Biochemist: This site on a ProQ/FinO family protein from Aggregatibacter actinomycetemcomitans mixes greasy side chains with charged ones, across helices and loops. How does a nanobody cover the former without stranding the latter away from water?

Target: MKKFSQYKNAEALAQARKENRALLEGFFGKVIDYENPKPLKIGFLDDIANEAKRLNLPFTKTFFRKSIKEYTMRINYLKALSKGGARYNIEGEPCGEISELEINNAKDRIAVIRKKKNKNKNC

Starting nanobody: EVQLVESGGGLVQAGGSLRLFCAASGFTVSDYPMAWLRQAPGKRREWVALILTDGITYYADSVKDRFTISRDNAKNTVSLQMNSLKPEDTAIYFCARFAPGGKNLWGQGTQVTVSS

Computed backbone of the complex, before any changes:
Amino acid sequence: MKKFSQYKNAEALAQARKENRALLEGFFGKVIDYENPKPLKIGFLDDIANEAKRLNLPFTKTFFRKSIKEYTMRINYLKALSKGGARYNIEGEPCGEISELEINNAKDRIAVIRKKKNKNKNC
Amino acid sequence: EVQLVESGGGLVQAGGSLRLFCAASGFTVSDYPMAWLRQAPGKRREWVALILTDGITYYADSVKDRFTISRDNAKNTVSLQMNSLKPEDTAIYFCARFAPGGKNLWGQGTQVTVSS
Repeated sequence: MKKFSQYKNAEALAQARKENRALLEGFFGKVIDYENPKPLKIGFLDDIANEAKRLNLPFTKTFFRKSIKEYTMRINYLKALSKGGARYNIEGEPCGEISELEINNAKDRIAVIRKKKNKNKNC
Repeated sequence: EVQLVESGGGLVQAGGSLRLFCAASGFTVSDYPMAWLRQAPGKRREWVALILTDGITYYADSVKDRFTISRDNAKNTVSLQMNSLKPEDTAIYFCARFAPGGKNLWGQGTQVTVSS
């Protein structure tokens, strides 16, 4: 799979990101949902990498590290995290809770994202 | 509306070949990652082959070099050529489209039975 820096333009990169999201939701849709994300269990990266190996999927741990980082940095995920409550395992079952520190960090990151968007006059 | 229909399954002797077809309606197969999965009796469903939007293909180790996934954009179909079939390949084979927003699409499956 090509590195993001190898794509020729922003449109090709956007298509690659869309495809990666489709693959993650396709194979792991019990918990991965880009529109309505669930906060992820602590240690989720190891869990999803081990499950992909068990299924013989053509994805590396590096692919998951990058993909889960991107997923957890998106505003929809941060909104879910900022509400607190449960974290969820690969089967979509409650597994752990969100700490107050994590809730506050999510709110701070949302504020940073919204501040950058306020440069658009269409707020 | 959007639909996947598998066909081409049947009974075949070990060492033989079979070609499965997946007809798509309501969307263009080249716009999405497409896959074949299978489920043998008493076993979990497993992926078999994957074709990405750019045409790059991936295979499970158990079928590599024996199976080929391809698509025909003019007919809007995905196919699976299965060669050197083994009794272990006996399963229901499913075609799948992967899409974001929790809108994965699956066909009903087609039975492949490989006799010794």

Structural biologist: Every structure and binding verdict here is computed, with no experiment behind it. Numbering is sequential along each chain, not an antibody scheme. Initially, the binder's Pro33, Leu50, Leu52 and Phe98 gather around target Leu23, while framework Trp47 covers target Phe27, Leu57 and Pro58. The binder's Thr53 hydrogen-bonds to target Glu19, and its CDR3 loop to target Glu25. Each step modifies the incumbent, the best design so far.

Biochemist: Is Y58N/A99V/G101K likely to strengthen binding?

Structural biologist: No, it probably weakens it greatly. Binder Tyr58 in CDR2 rests on target Pro58; in CDR3, Ala99 grazes target Ala22 and Gly101 bonds through its backbone to target Glu25. Lysine might seem to suit that acid, but the variant finds no reliable pose, leaving the cause open.

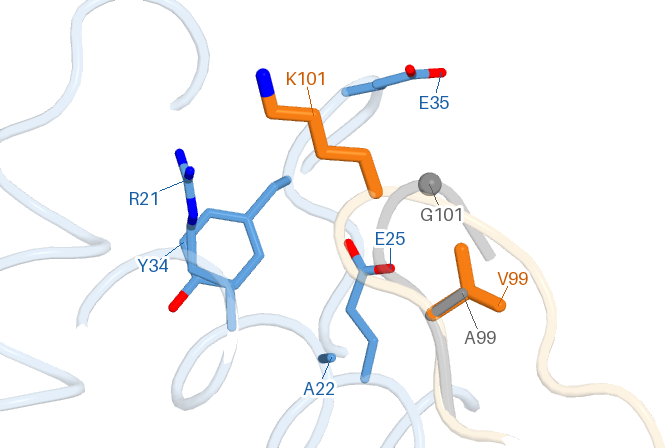
G101K and A99V overlaid on the earlier pose near target Ala22 and Glu25, with old side chains gray, new ones orange and target residues blue. These views use one predicted model apiece and draw its polar contacts as dashes; the description keeps to bonds found in a majority of the models.

Biochemist: Does P33I/Y58F cost us anything?

Structural biologist: Yes, predicted binding drops. In CDR1, isoleucine keeps proline's contacts with target Glu19 and Leu23 but misses Ala22, and binder Leu52 slips off Glu19. Phenylalanine still covers target Pro58. Proline's compact ring may fit the helix better, though the two changes are not separated.

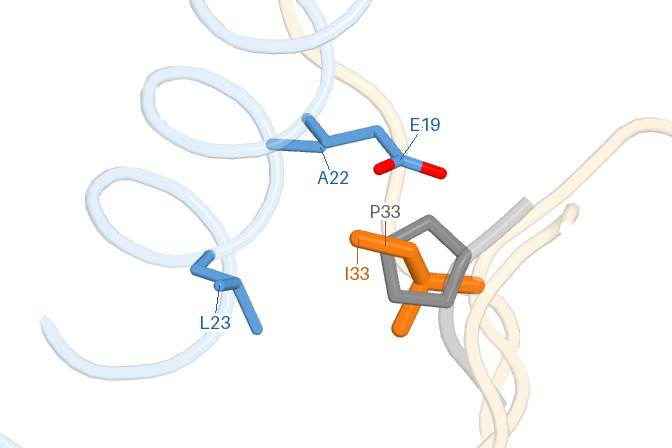
P33I beside target Glu19, Ala22 and Leu23.

Biochemist: Is binding diminished in the P33Y/Y58N variant?

Structural biologist: Yes, severely, by prediction, and no convincing complex forms. Tyrosine may crowd the target helix where binder Pro33 fits, while asparagine removes the ring lying on target Pro58.

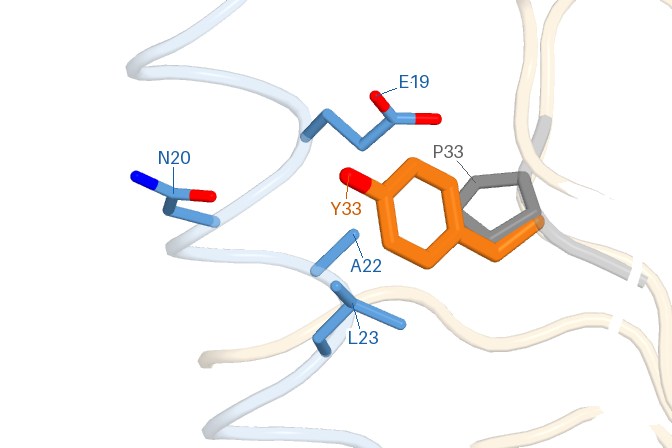
P33Y overlaid on the earlier pose near target Glu19, Ala22 and Leu23.

Biochemist: Which binds more tightly, P33N/P100M or the incumbent?

Structural biologist: The incumbent, by a wide predicted margin. Both binder prolines touch target Ala22, and the variant cannot be placed with confidence. Losing two rings that restrain the backbone could loosen CDR1 and CDR3 together.

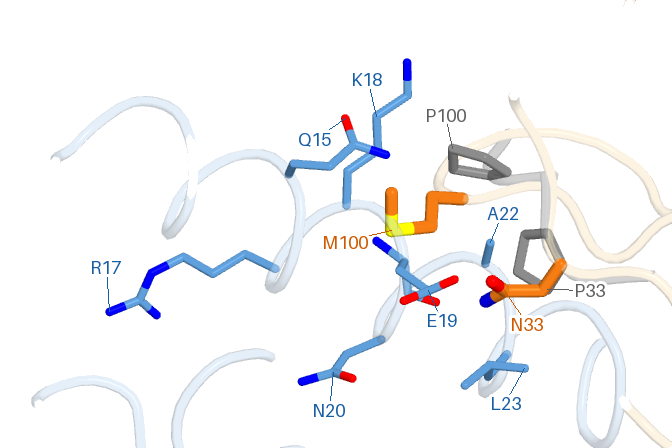
P33N and P100M overlaid on the earlier pose near target Glu19, Ala22 and Leu23.

Biochemist: Should P33K/G101D strengthen binding?

Structural biologist: No, expect it to be far weaker, with no dependable pose. Lysine could in principle reach target Glu19, but it puts a charge near greasy Leu23. Aspartate brings an acid to where the binder's backbone meets target Glu25, which may be repulsive.

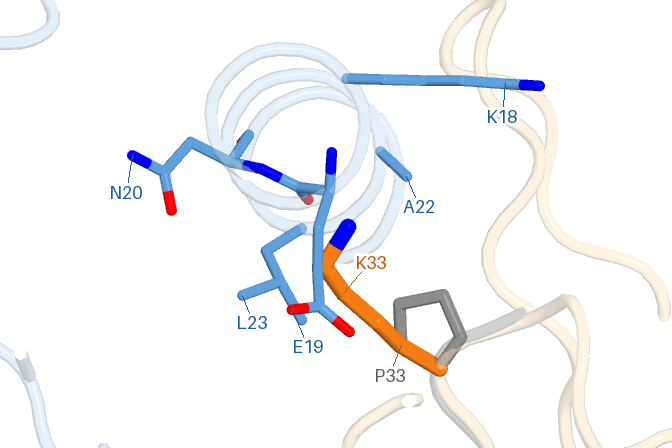
P33K overlaid on the earlier pose near target Glu19, Ala22 and Leu23.

Biochemist: Is there a price for Y58L/P100Y/G101D?

Structural biologist: Yes, a heavy predicted loss, and again the placement is uncertain. The binder trades its ring on target Pro58 for leucine, puts a bulky tyrosine by target Ala22 and repeats the acid near Glu25. Any of these could be responsible.

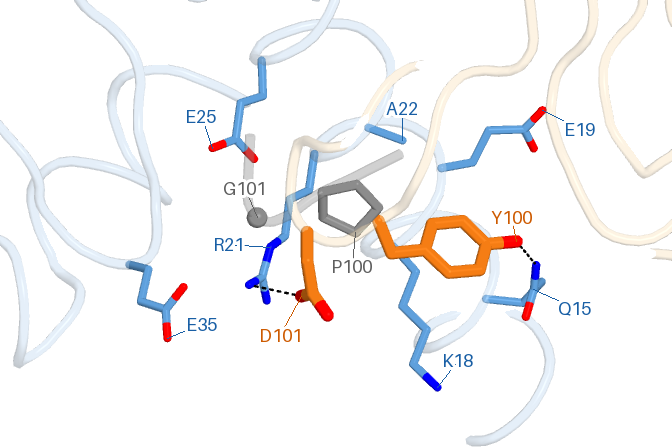
P100Y and G101D near target Ala22, Glu25 and Glu35.

Biochemist: Does binding suffer with L50F/G101N/N104T?

Structural biologist: No, it is predicted to improve, and this becomes the incumbent. In CDR2, Leu50 packs only against target Leu23, whereas Phe50 also reaches Phe27, Pro58 and Phe59, plausibly filling a hydrophobic hollow. Binder Asn101 keeps the backbone bond to target Glu25 and adds one to the backbone of Glu35. Binder Thr104 gives up asparagine's bond to the Glu25 backbone and just brushes target Gly26. The gain belongs to the trio.

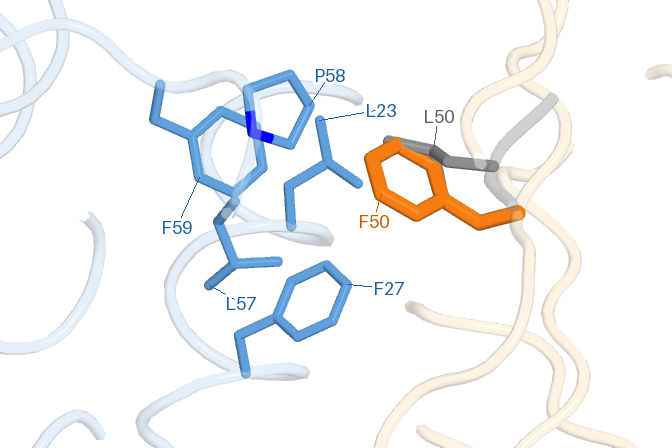
L50F among target Leu23, Phe27, Pro58 and Phe59.

Biochemist: Compare F98Y/G102K with the incumbent: which holds the target better?

Structural biologist: The incumbent is predicted to, by far; the variant has no trustworthy pose. Binder Phe98 lies across target Ala22, Leu23, Gly26 and Phe27, and Gly102 bonds through its backbone to Glu25. The added hydroxyl may be awkward to bury, or lysine may upset the CDR3 turn.

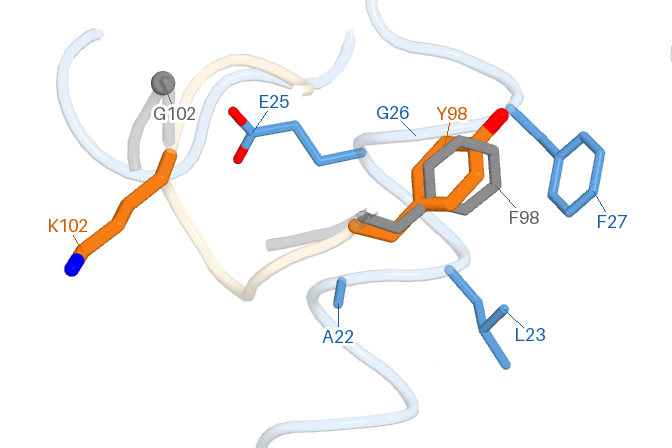
F98Y and G102K overlaid on the earlier pose near target Leu23, Glu25 and Phe27.

Biochemist: Is F50L/G102W likely to tighten binding?

Structural biologist: No, it probably weakens it. Back at leucine, binder position 50 keeps target Leu23 but loses Phe27, Pro58 and Phe59. Tryptophan forfeits the backbone bond to target Glu25 and only skims that residue and Asp33. Binder Asn101 also loses its bond to target Glu35, so both packing and hydrogen bonding thin out.

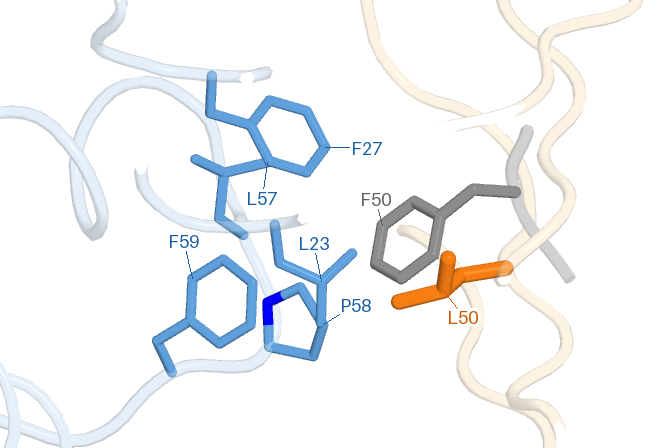
F50L beside target Leu23, Phe27, Pro58 and Phe59.

Biochemist: Do we lose anything with F98Y/P100V?

Structural biologist: No, modelled binding holds about level, and the incumbent stays. Tyrosine covers the same target residues as binder Phe98. Valine keeps proline's contacts with target Arg21 and Ala22 and adds Tyr34, while binder Leu52 leaves target Leu23. Since the hydroxyl is tolerated here, lysine looks the likelier problem in F98Y/G102K.

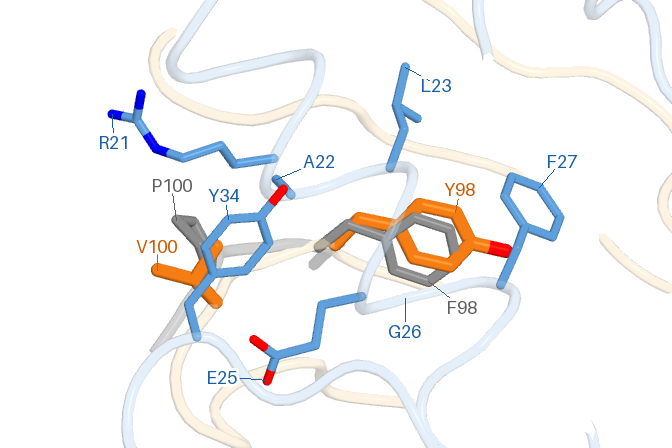
F98Y and P100V near target Arg21, Ala22, Phe27 and Tyr34.

Biochemist: Is binding reduced in Y58E/P100V?

Structural biologist: No, the prediction is stronger, and both changes carry forward. Glutamate barely reaches target Pro58, and valine meets Arg21 and Ala22 as proline does, so the local contacts hardly explain it. The framework settles differently: binder Leu37 meets target Phe27, Glu46 hydrogen-bonds to target Asn56, and Trp47 now bonds backbone to backbone with target Leu55. That adjustment may be the benefit.

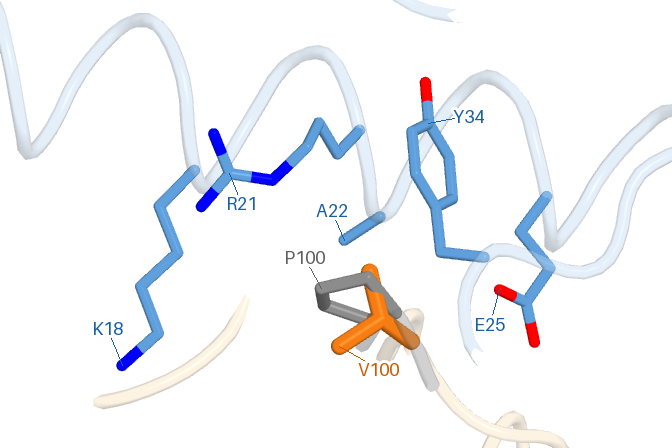
P100V beside target Lys18, Arg21 and Ala22.

Biochemist: Which is the tighter binder, F98M/A99I or the incumbent?

Structural biologist: The incumbent, by a large computed margin. Methionine touches the same target residues as phenylalanine, and isoleucine, like alanine, only grazes target Ala22 and Glu25, so the contacts leave this unexplained. A flexible chain may replace a flat ring poorly, or isoleucine may strain CDR3.

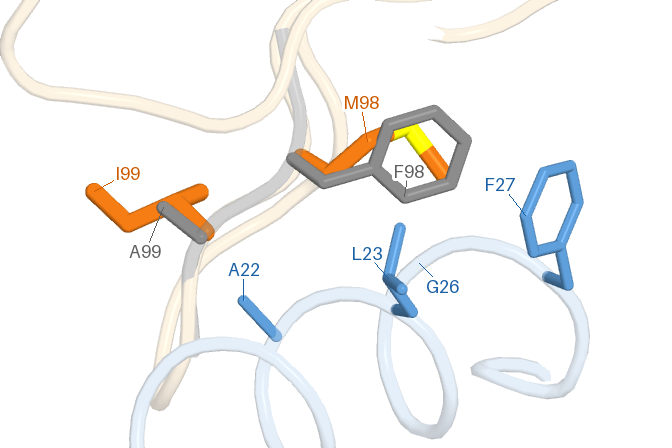
F98M and A99I near target Ala22, Leu23, Gly26 and Phe27.

Biochemist: Might F98N/N101S strengthen binding?

Structural biologist: No, it probably weakens it drastically, and no credible pose emerges. Asparagine puts a small polar amide where binder Phe98 covers target Leu23 and Phe27. Serine also shortens the side chain resting on target Glu35, though I suspect the missing ring more.

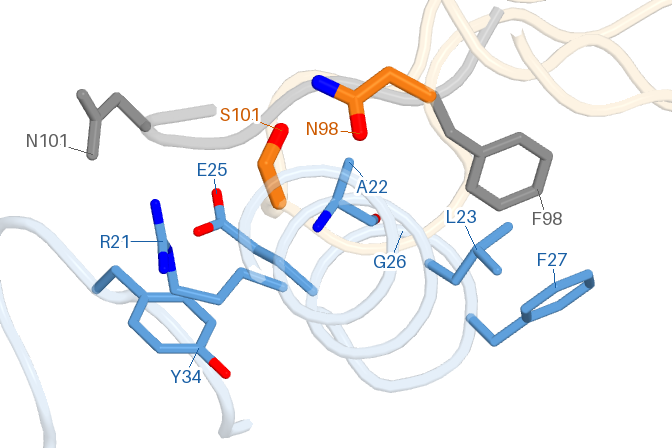
F98N and N101S overlaid on the earlier pose near target Leu23, Glu25 and Phe27.

Biochemist: Does L52Y/G102N cost any binding?

Structural biologist: No, it gains in the model and takes over as incumbent. Binder Asn102 keeps the backbone bond to target Glu25 and adds a hydrogen bond to Asp33, a natural partner for an amide. In CDR2, Tyr52 only brushes target Glu19 and Leu23, as leucine does by now. Binder Phe50 picks up target Leu23 and Leu57, although the Glu46 bond to target Asn56 goes. The Asp33 bond is an appealing explanation, but neither change appears alone.

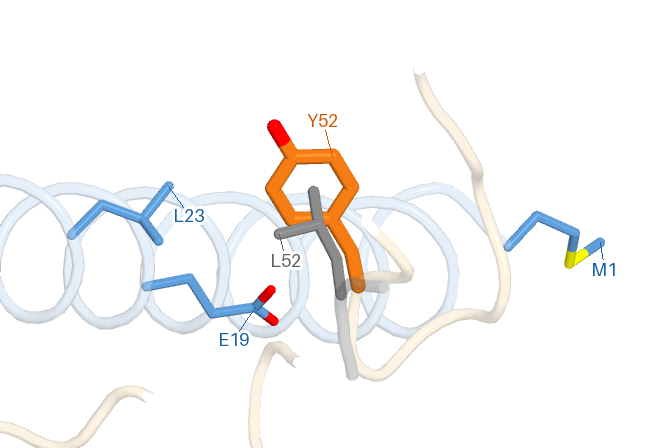
L52Y near target Glu19 and Leu23.

Biochemist: Is binding diminished with F98I/A99G?

Structural biologist: Yes, it is predicted to fall. Isoleucine retains target Leu23 and Phe27 but lacks the ring's reach to Ala22 and Gly26. Glycine makes only glancing contact and may slacken CDR3; binder Val100 comes away from target Lys18 and Arg21.

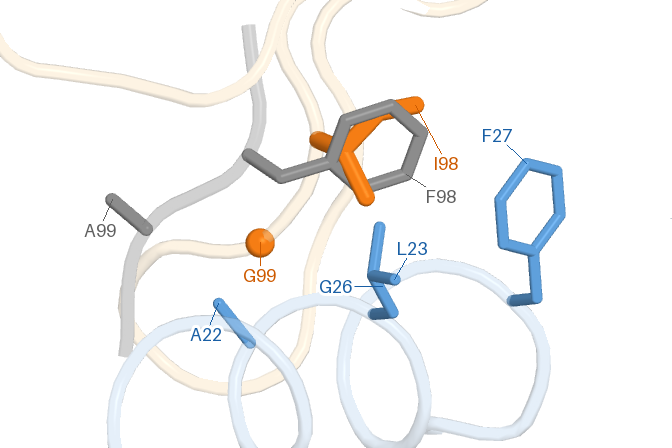
F98I and A99G near target Ala22, Leu23, Gly26 and Phe27.

Biochemist: Between F50N/F98K and the incumbent, which binds better?

Structural biologist: The incumbent is expected to, overwhelmingly, with the variant lacking a settled pose. Both binder rings covering target Leu23 and Phe27 give way, to an amide and a charge. Burying those would presumably mean shedding water for little return.

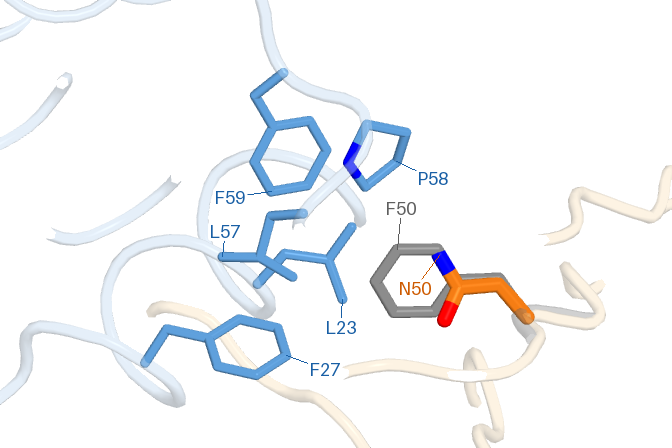
F50N overlaid on the earlier pose near target Leu23, Phe27 and Pro58.

Biochemist: Is P33G/T53S likely to help?

Structural biologist: No, binding probably weakens. In CDR2, serine preserves threonine's hydrogen bonds to target Glu19 but loses the packing against it. Glycine scarcely touches that residue, where binder Pro33 sits snugly. The carbon around those bonds seems to matter, or perhaps proline's rigidity does.

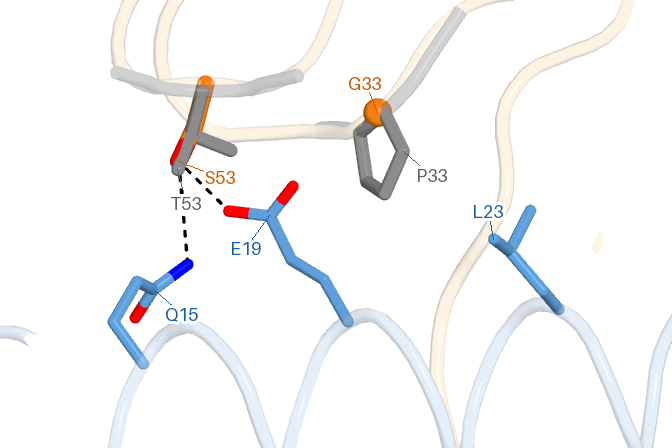
P33G and T53S near target Glu19 and Leu23.

Biochemist: Does F98Y/N102G cost us anything?

Structural biologist: No, predicted binding is about equal, so the incumbent remains, but the pose differs. Binder Tyr98 keeps target Phe27 and swaps Ala22, Leu23 and Gly26 for Leu55 and Leu57. Binder Gly102 bonds through its backbone to target Arg54, abandoning Glu25 and Asp33. This tie therefore says little about either change in the earlier pose.

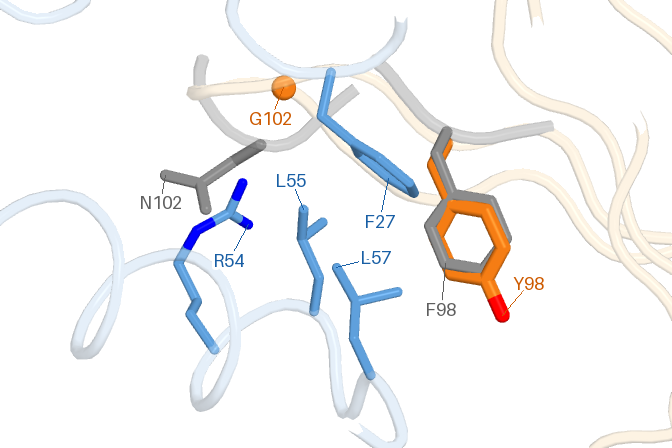
F98Y and N102G near target Phe27, Arg54, Leu55 and Leu57, with the old binder laid onto the new pose.

Biochemist: Which design comes out best overall?

Structural biologist: The one carrying L50F/L52Y/Y58E/P100V/G101N/G102N/N104T. It has a confidently modelled interface and is predicted to bind far better than the start.

Final nanobody: EVQLVESGGGLVQAGGSLRLFCAASGFTVSDYPMAWLRQAPGKRREWVAFIYTDGITEYADSVKDRFTISRDNAKNTVSLQMNSLKPEDTAIYFCARFAVNNKTLWGQGTQVTVSS

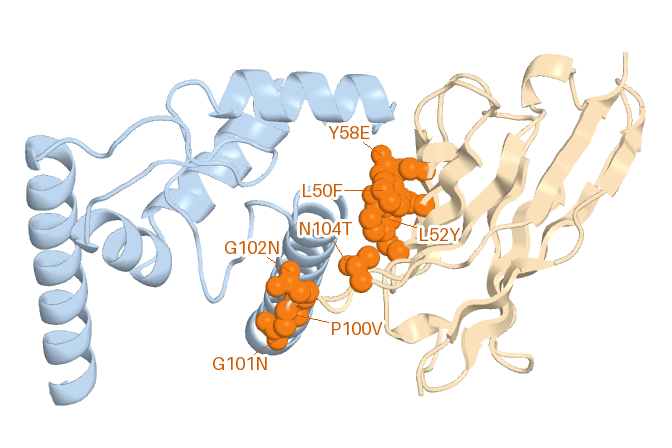
The final complex, with the target pale blue, the binder pale orange and side chains that differ from the start as orange spheres.

Biochemist: So what does this target want?

Structural biologist: The predictions favor aromatic rings at binder positions 50 and 98 over target Leu23 and Phe27, with framework Leu37 and Trp47 extending the cover across Phe27, Leu57 and Pro58. Phenylalanine serves at both, and tyrosine can be tolerated at 98. Around that core, they favor binder Pro33 and Thr53 against target Glu19, compact Val100 by target Arg21 and Ala22, and neutral amides at binder 101 and 102, which keep backbone bonds to target Glu25 while Asn102 reaches Asp33. Binder position 58 need not be aromatic.

They disfavor replacing Pro33, putting aliphatic or small polar groups in place of the central rings, and adding charge at 98, 101 or 102 or tryptophan at 102. Since changes always come in groups, these preferences for individual positions remain inferences.